# Fitting a minibinder to an IrrE N-terminal-like domain

How can a helical binder cover greasy strands while satisfying the polar groups around them? That is the problem posed by this site on the IrrE N-terminal-like domain-containing protein of Ligilactobacillus salivarius, where aliphatic and aromatic side chains lie among threonines, a lysine and exposed backbone.

Target sequence: MTTQKTINNLYHEFNTYDVKRILKMKNIPVLYYPLGNVTLGYTATIKRIKTITVDNSLNEIQTDFILGHELSHVLNNDIGTPYYRRVGSFSAISKKEKQANNLSLGLLACRYELDKYSRDMQIKQLGLSDFLD

Starting binder sequence: SGLSLDEIIAKINAEIMEEAKKPSFSLEKTKKILEKYLNPAQVDDVVEEMEIESELVLKQMPFENEADMRQQVATAYRAVVYIVLKNQ

Co-folded model of the target and the binder:
Amino acid sequence: MTTQKTINNLYHEFNTYDVKRILKMKNIPVLYYPLGNVTLGYTATIKRIKTITVDNSLNEIQTDFILGHELSHVLNNDIGTPYYRRVGSFSAISKKEKQANNLSLGLLACRYELDKYSRDMQIKQLGLSDFLD
Amino acid sequence: SGLSLDEIIAKINAEIMEEAKKPSFSLEKTKKILEKYLNPAQVDDVVEEMEIESELVLKQMPFENEADMRQQVATAYRAVVYIVLKNQ
Repeated sequence: MTTQKTINNLYHEFNTYDVKRILKMKNIPVLYYPLGNVTLGYTATIKRIKTITVDNSLNEIQTDFILGHELSHVLNNDIGTPYYRRVGSFSAISKKEKQANNLSLGLLACRYELDKYSRDMQIKQLGLSDFLD
Repeated sequence: SGLSLDEIIAKINAEIMEEAKKPSFSLEKTKKILEKYLNPAQVDDVVEEMEIESELVLKQMPFENEADMRQQVATAYRAVVYIVLKNQ
């Protein structure tokens, strides 16, 4: 399923591109804690409840990006890894992690009416240059 | 006493956070915190999930130092407390 088809399906079901509202309507708790200097977010299953924890030092758009990334893992029922702060040169990431990034960026682009811009411009305008390439 | 569930969670989680600042931080010390506020069945449920989540954190998350490691384990513990108690 393409990223755009997934975004369209989410909008059809929830009538929003706001990831916090989507997660709330899916009954996925979001917790805000300091996660140190490396980890920006992760998903855990606690007593069968999928729960997203995100670093509490992030700004609003950065937070929503991490939440959308974790939402992709929830939607695909896959075991994602924690989202790590990038250090130095960018490294290769898995197909599943790329898919999660693409969904999250796409949701933000739709929310902020940047969907017609290039990927590089979307990243720049959203202030996400330190999170993905 | 007349503490609400949210007040109990807040007190437990504040004490876990303070304990995590100490090199002696452990699941056993955390269990003693839980026992101050929760009945034995609740303590057992929370500790079981804490063992599971801390093991995953220790295997999956990078740490710069031991203080960072304790903070991340404590974060996992606080998430477990919130989720388990809110969903009783």

All structures and outcomes here come from computation, not from experiment. Each variant is built on and compared with the incumbent, the best design so far. Residues belong to the binder unless marked as the target's.

## A79Y

Q: A79, in helix 4, grazes target L31, Y33 and I46. Good or bad for predicted binding: A79Y?

A: Very bad. No reliable pose emerges, suggesting that there is too little room here for an aromatic ring.

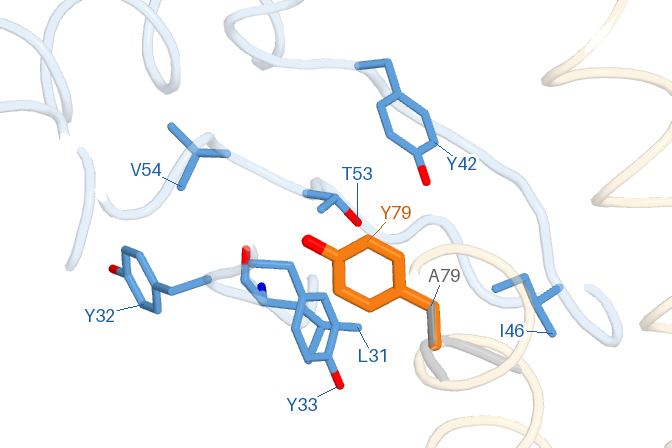
A79Y laid onto the incumbent's pose, with the old side chain gray, the new one orange and target residues, including L31, Y33 and I46, blue. Throughout, dashed lines are the polar contacts of just the one model drawn; the discussion ignores those that don't recur across predictions.

## V80K

Q: V80, in helix 4, rests against target I46. Is V80K predicted to hold the target more firmly than the incumbent does?

A: No, far less firmly. The binder cannot be placed with confidence, perhaps because a long, charged side chain suits this greasy spot poorly.

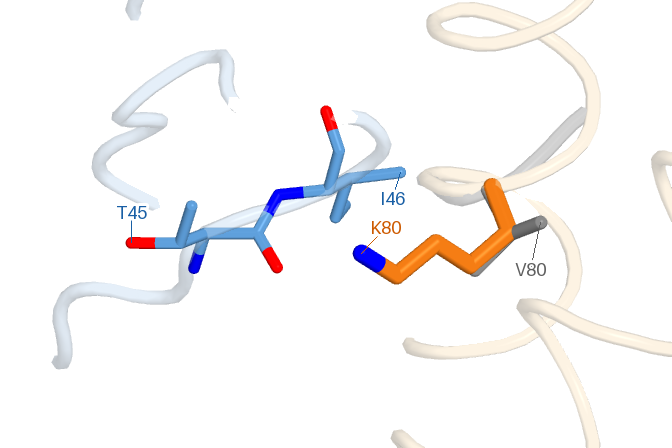
V80K laid onto the incumbent's pose, near target T45 and I46.

## P62D

Q: Loop residue P62 lies against target V38 and Y84. What does P62D do to predicted affinity?

A: Leaves it about the same. D62 only brushes target V38, T39 and Y84, and T75 loses its hydrogen bond to the target backbone. The contacts do not explain why this costs so little.

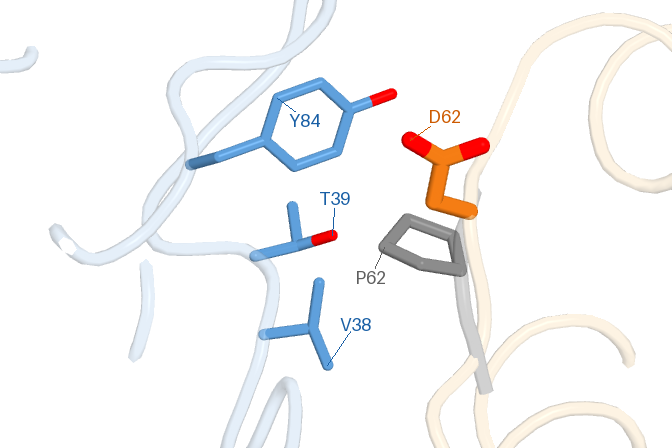
P62D with target V38, T39 and Y84.

## M61K

Q: Loop residue M61 touches target T39 and P82. Is the M61K variant expected to bind worse?

A: Yes, worse. K61 meets target Y42 instead, Q60 loses its backbone hydrogen bond to target Y84, and P62 leaves target V38. A charge here may unsettle the loop.

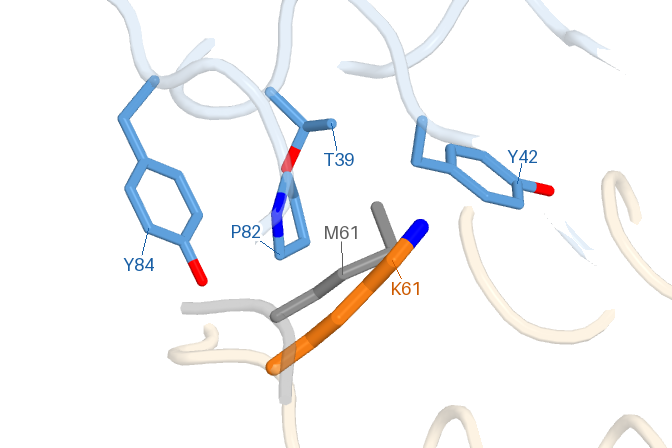
M61K with target T39, Y42, P82 and Y84.

## E53D

Q: E53, in helix 3, leans on target I46. Is E53D good or bad for modelled binding?

A: Neither. The shorter acid scarcely reaches target T45 and I46, so glutamate's packing probably contributes little.

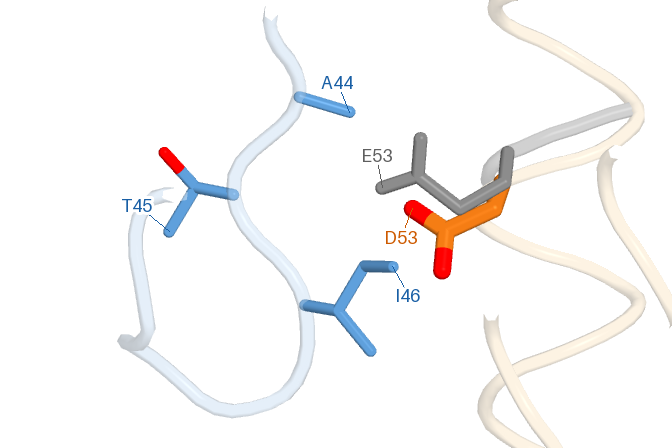
E53D with target A44, T45 and I46.

## E53K

Q: E53K reverses the charge beside target I46. Is the predicted grip firmer than the incumbent's?

A: No, far weaker. No dependable pose is found. Repulsion from target K47 is one possible cause, though no contacts confirm it.

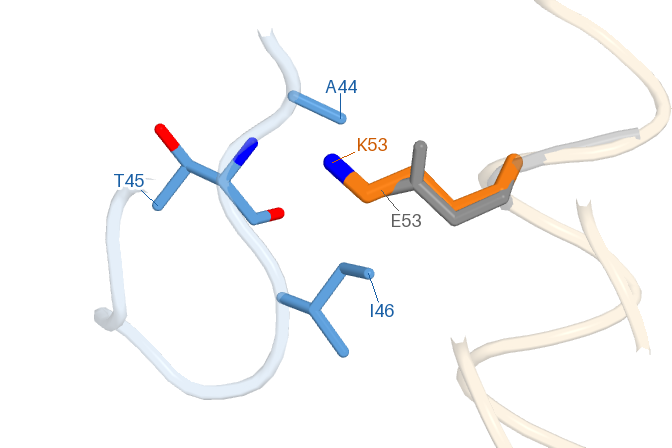
E53K laid onto the incumbent's pose, near target A44, T45 and I46.

## E64A

Q: Loop residue E64 touches and hydrogen-bonds to target N37. What does E64A do to computed affinity?

A: Leaves it essentially alone. Alanine makes no lasting target contact. The lost bond may be worth little because water can replace it.

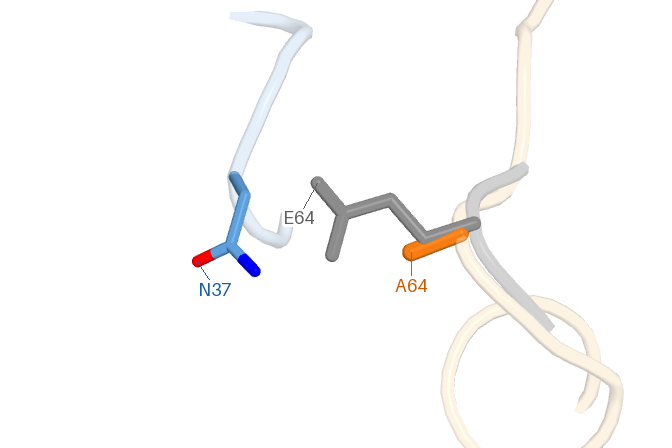
E64A with target N37.

## I83F

Q: I83, in helix 4, nestles among target P29, I46, I49 and T51. Should we expect I83F to bind worse?

A: Yes, far worse. The prediction settles on no convincing pose. Phenylalanine is also hydrophobic, but its rigid ring probably overfills this pocket.

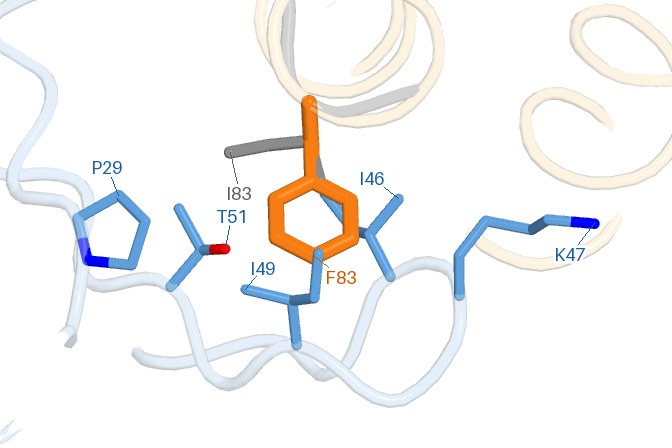
I83F laid onto the incumbent's pose, among target P29, I46, I49 and T51.

## R78M

Q: R78, in helix 4, lies against target Y33. Good or bad for predicted binding: R78M?

A: Very good, and this variant becomes the incumbent. M78 keeps the contact, while N13 gains a hydrogen bond to target Y33, M17 reaches target P34, and D45 forms a salt bridge with target K47. Q72 stops packing against target L35. A neutral, slimmer side chain on the ring may let helices 1 and 3 settle closer.

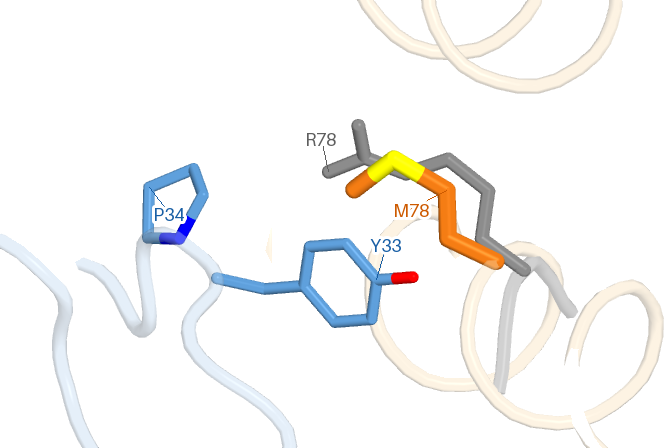
R78M with target Y33 and P34.

## T75L

Q: T75, in helix 4, touches target Y33 and L35 and hydrogen-bonds to the backbone of target P34. Does T75L tighten modelled binding?

A: No, it loosens it greatly. Of those partners, leucine keeps only target L35, and the pose shifts. N13 and M17 now pack against target Y33, and E53 trades target I46 for a hydrogen bond to target Y42. The D45 salt bridge breaks, and M61 leaves target T39. Threonine's small size and hydroxyl probably keep the binder in register.

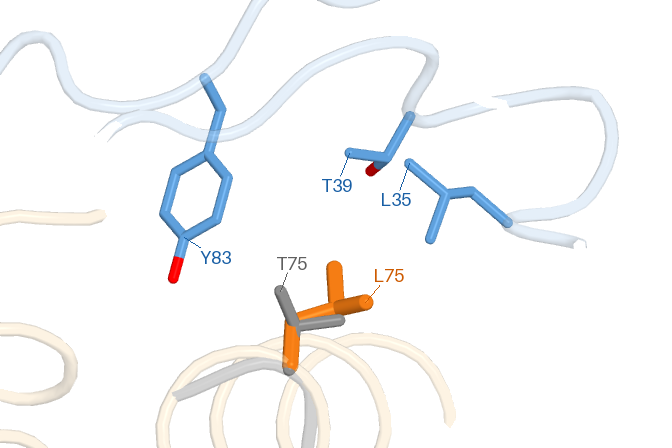
T75L with target L35, T39 and Y83, the old binder laid onto the new pose.

## P62K

Q: P62 still rests on target V38 and Y84. What does P62K do to predicted affinity?

A: Raises it, so P62K joins R78M in the incumbent. K62 gives up target V38 but packs against target Y84 and adds a backbone hydrogen bond to it. Replacing proline may free the backbone for this bond, although aspartate did not achieve that in the starting design.

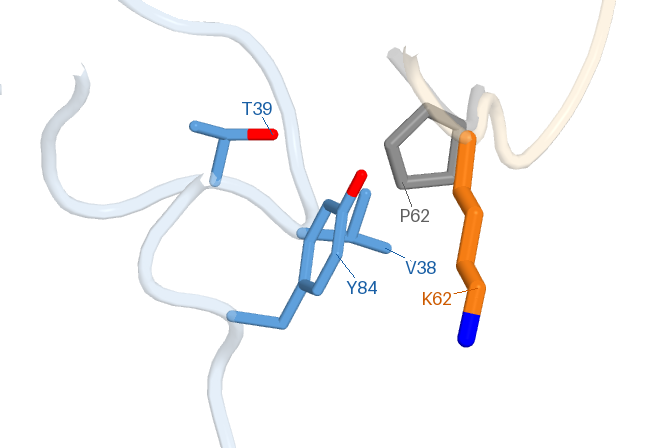
P62K with target V38, T39 and Y84.

## E53Q

Q: E53Q turns the acid lying against target I46 into an amide. Is this variant predicted to bind worse?

A: No, better, and the incumbent now carries R78M/P62K/E53Q. Q53 keeps that contact and hydrogen-bonds to the backbone of target T45, plausibly because an amide can donate a hydrogen bond where a carboxylate cannot. E49 and Q72 gain bonds to the target backbone at K47 and L35. E49 also meets target I46 as V80 leaves it, and D68 leaves target G36.

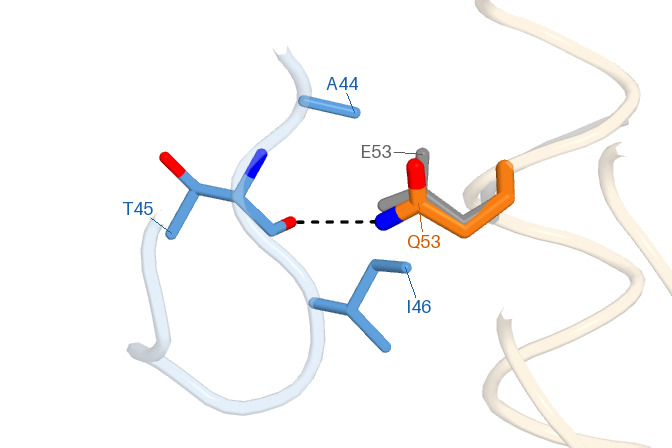
E53Q with target A44, T45 and I46.

## A76D

Q: A76, in helix 4, just brushes target Y42. Good or bad for computed binding: A76D?

A: Bad. D76 touches and hydrogen-bonds to target Y42, and D68 and V80 gain packing. However, M61 loses target Y42, and K62 loses both contacts with target Y84. The new bond seems to come at the expense of more valuable loop contacts.

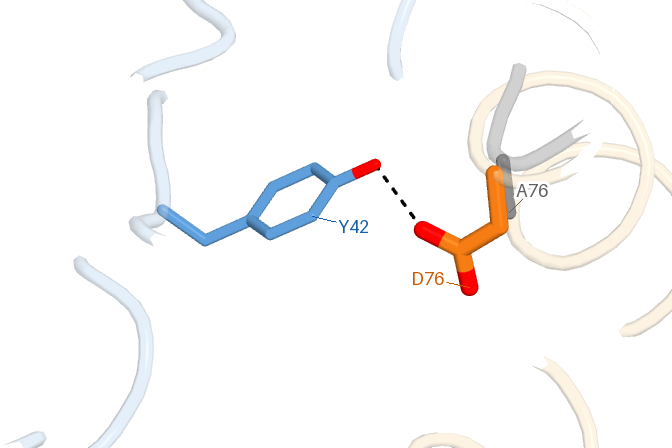
A76D with target Y42.

## M61F

Q: M61 now sits against target T39, Y42 and P82. Is M61F expected to hold the target more firmly?

A: No, about as firmly, so methionine stays. The ring keeps target Y42 and P82 but not T39, suggesting that either large nonpolar side chain serves.

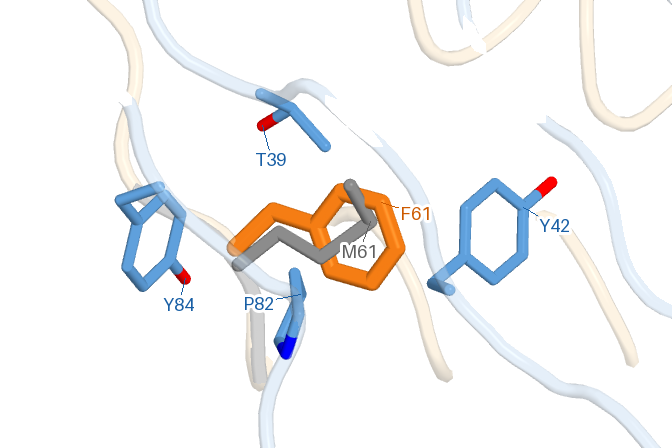
M61F with target T39, Y42, P82 and Y84.

## I83V

Q: I83 occupies the pocket of target P29, I46, I49 and T51. What does I83V do to modelled affinity?

A: Leaves it much the same, so isoleucine stays. Valine loses only target P29. The pocket apparently tolerates a little spare room far better than extra bulk.

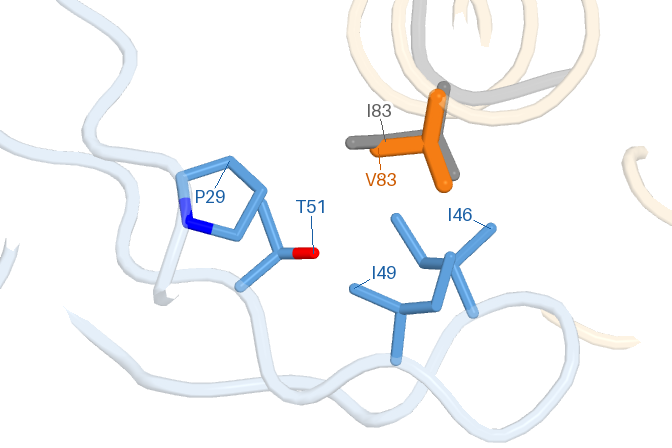
I83V with target P29, I46, I49 and T51.

## D68E

Q: D68, in helix 4, hydrogen-bonds to the backbone of target N37. Is D68E predicted to bind worse?

A: Yes, worse. E68 keeps that bond and adds packing and another bond to target N37, while E64 loses its own bond there and meets target V38. Since E64A was tolerated earlier, these contacts do not readily explain the decline.

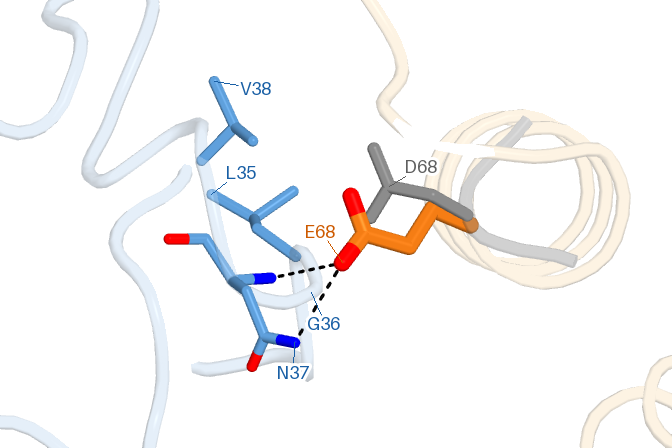
D68E with target L35, G36, N37 and V38.

## M61K on R78M/P62K/E53Q

Q: In this incumbent, M61 touches target Y42 as well as T39 and P82. Is M61K good or bad for predicted binding here?

A: Bad. Lysine keeps target Y42 and P82, just as phenylalanine does, which points to its charge as the likely liability.

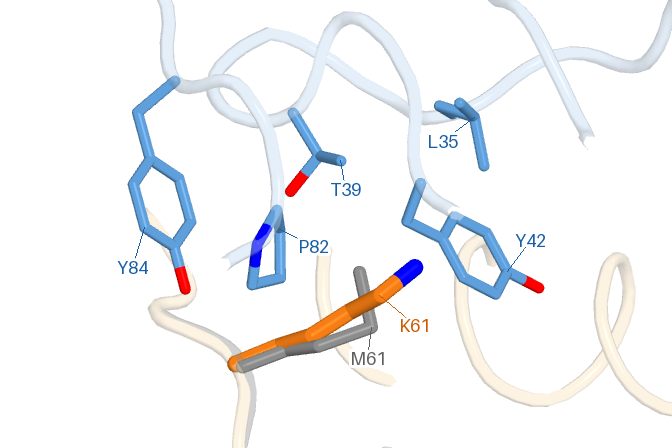
M61K with target L35, T39, Y42, P82 and Y84.

## K62V

Q: K62 holds target Y84 through packing and a backbone hydrogen bond. Does K62V give a firmer modelled complex?

A: No, about equally firm, so lysine stays. Valine keeps both contacts, suggesting that they matter more than the positive charge.

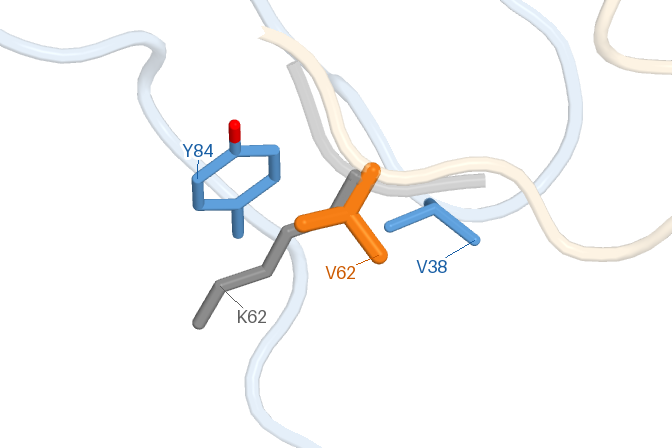
K62V with target V38 and Y84.

## The best design and what the target wants

The best design carries R78M/P62K/E53Q. It has a confidently modelled interface and is predicted to bind far better than the start.

Final sequence: SGLSLDEIIAKINAEIMEEAKKPSFSLEKTKKILEKYLNPAQVDDVVEEMEIQSELVLKQMKFENEADMRQQVATAYMAVVYIVLKNQ

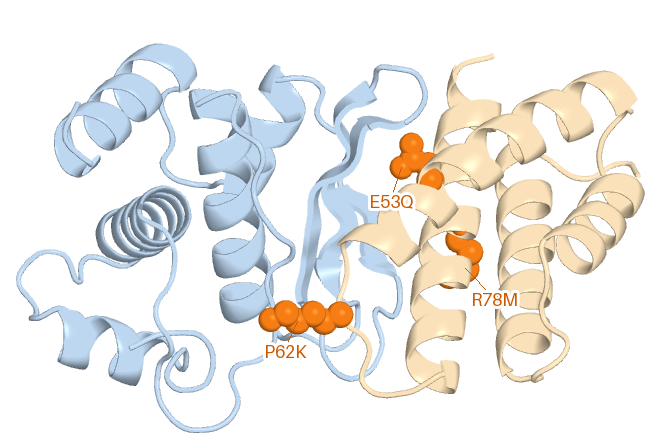
The whole final complex, with the target pale blue, the binder pale orange and the substituted side chains Q53, K62 and M78 as orange spheres.

The predictions favor a closely fitted helix 4: threonine at 75 to bond with the target backbone, methionine at 78 against target Y33, alanine at 76 and 79, valine at 80, and isoleucine or valine at 83. In helix 3, they favor a neutral amide at 53. The loop does best with methionine or phenylalanine at 61, and with lysine or valine at 62, where both make a backbone hydrogen bond to target Y84. The side chain of E64 appears dispensable.

They disfavor aromatic bulk at 79 and 83, lysine at 53, 61 and 80, leucine at 75, aspartate at 76 and a longer acid at 68. At those last two positions, predicted binding weakens even though the new side chain gains a hydrogen bond, so each substitution is best judged across the whole interface.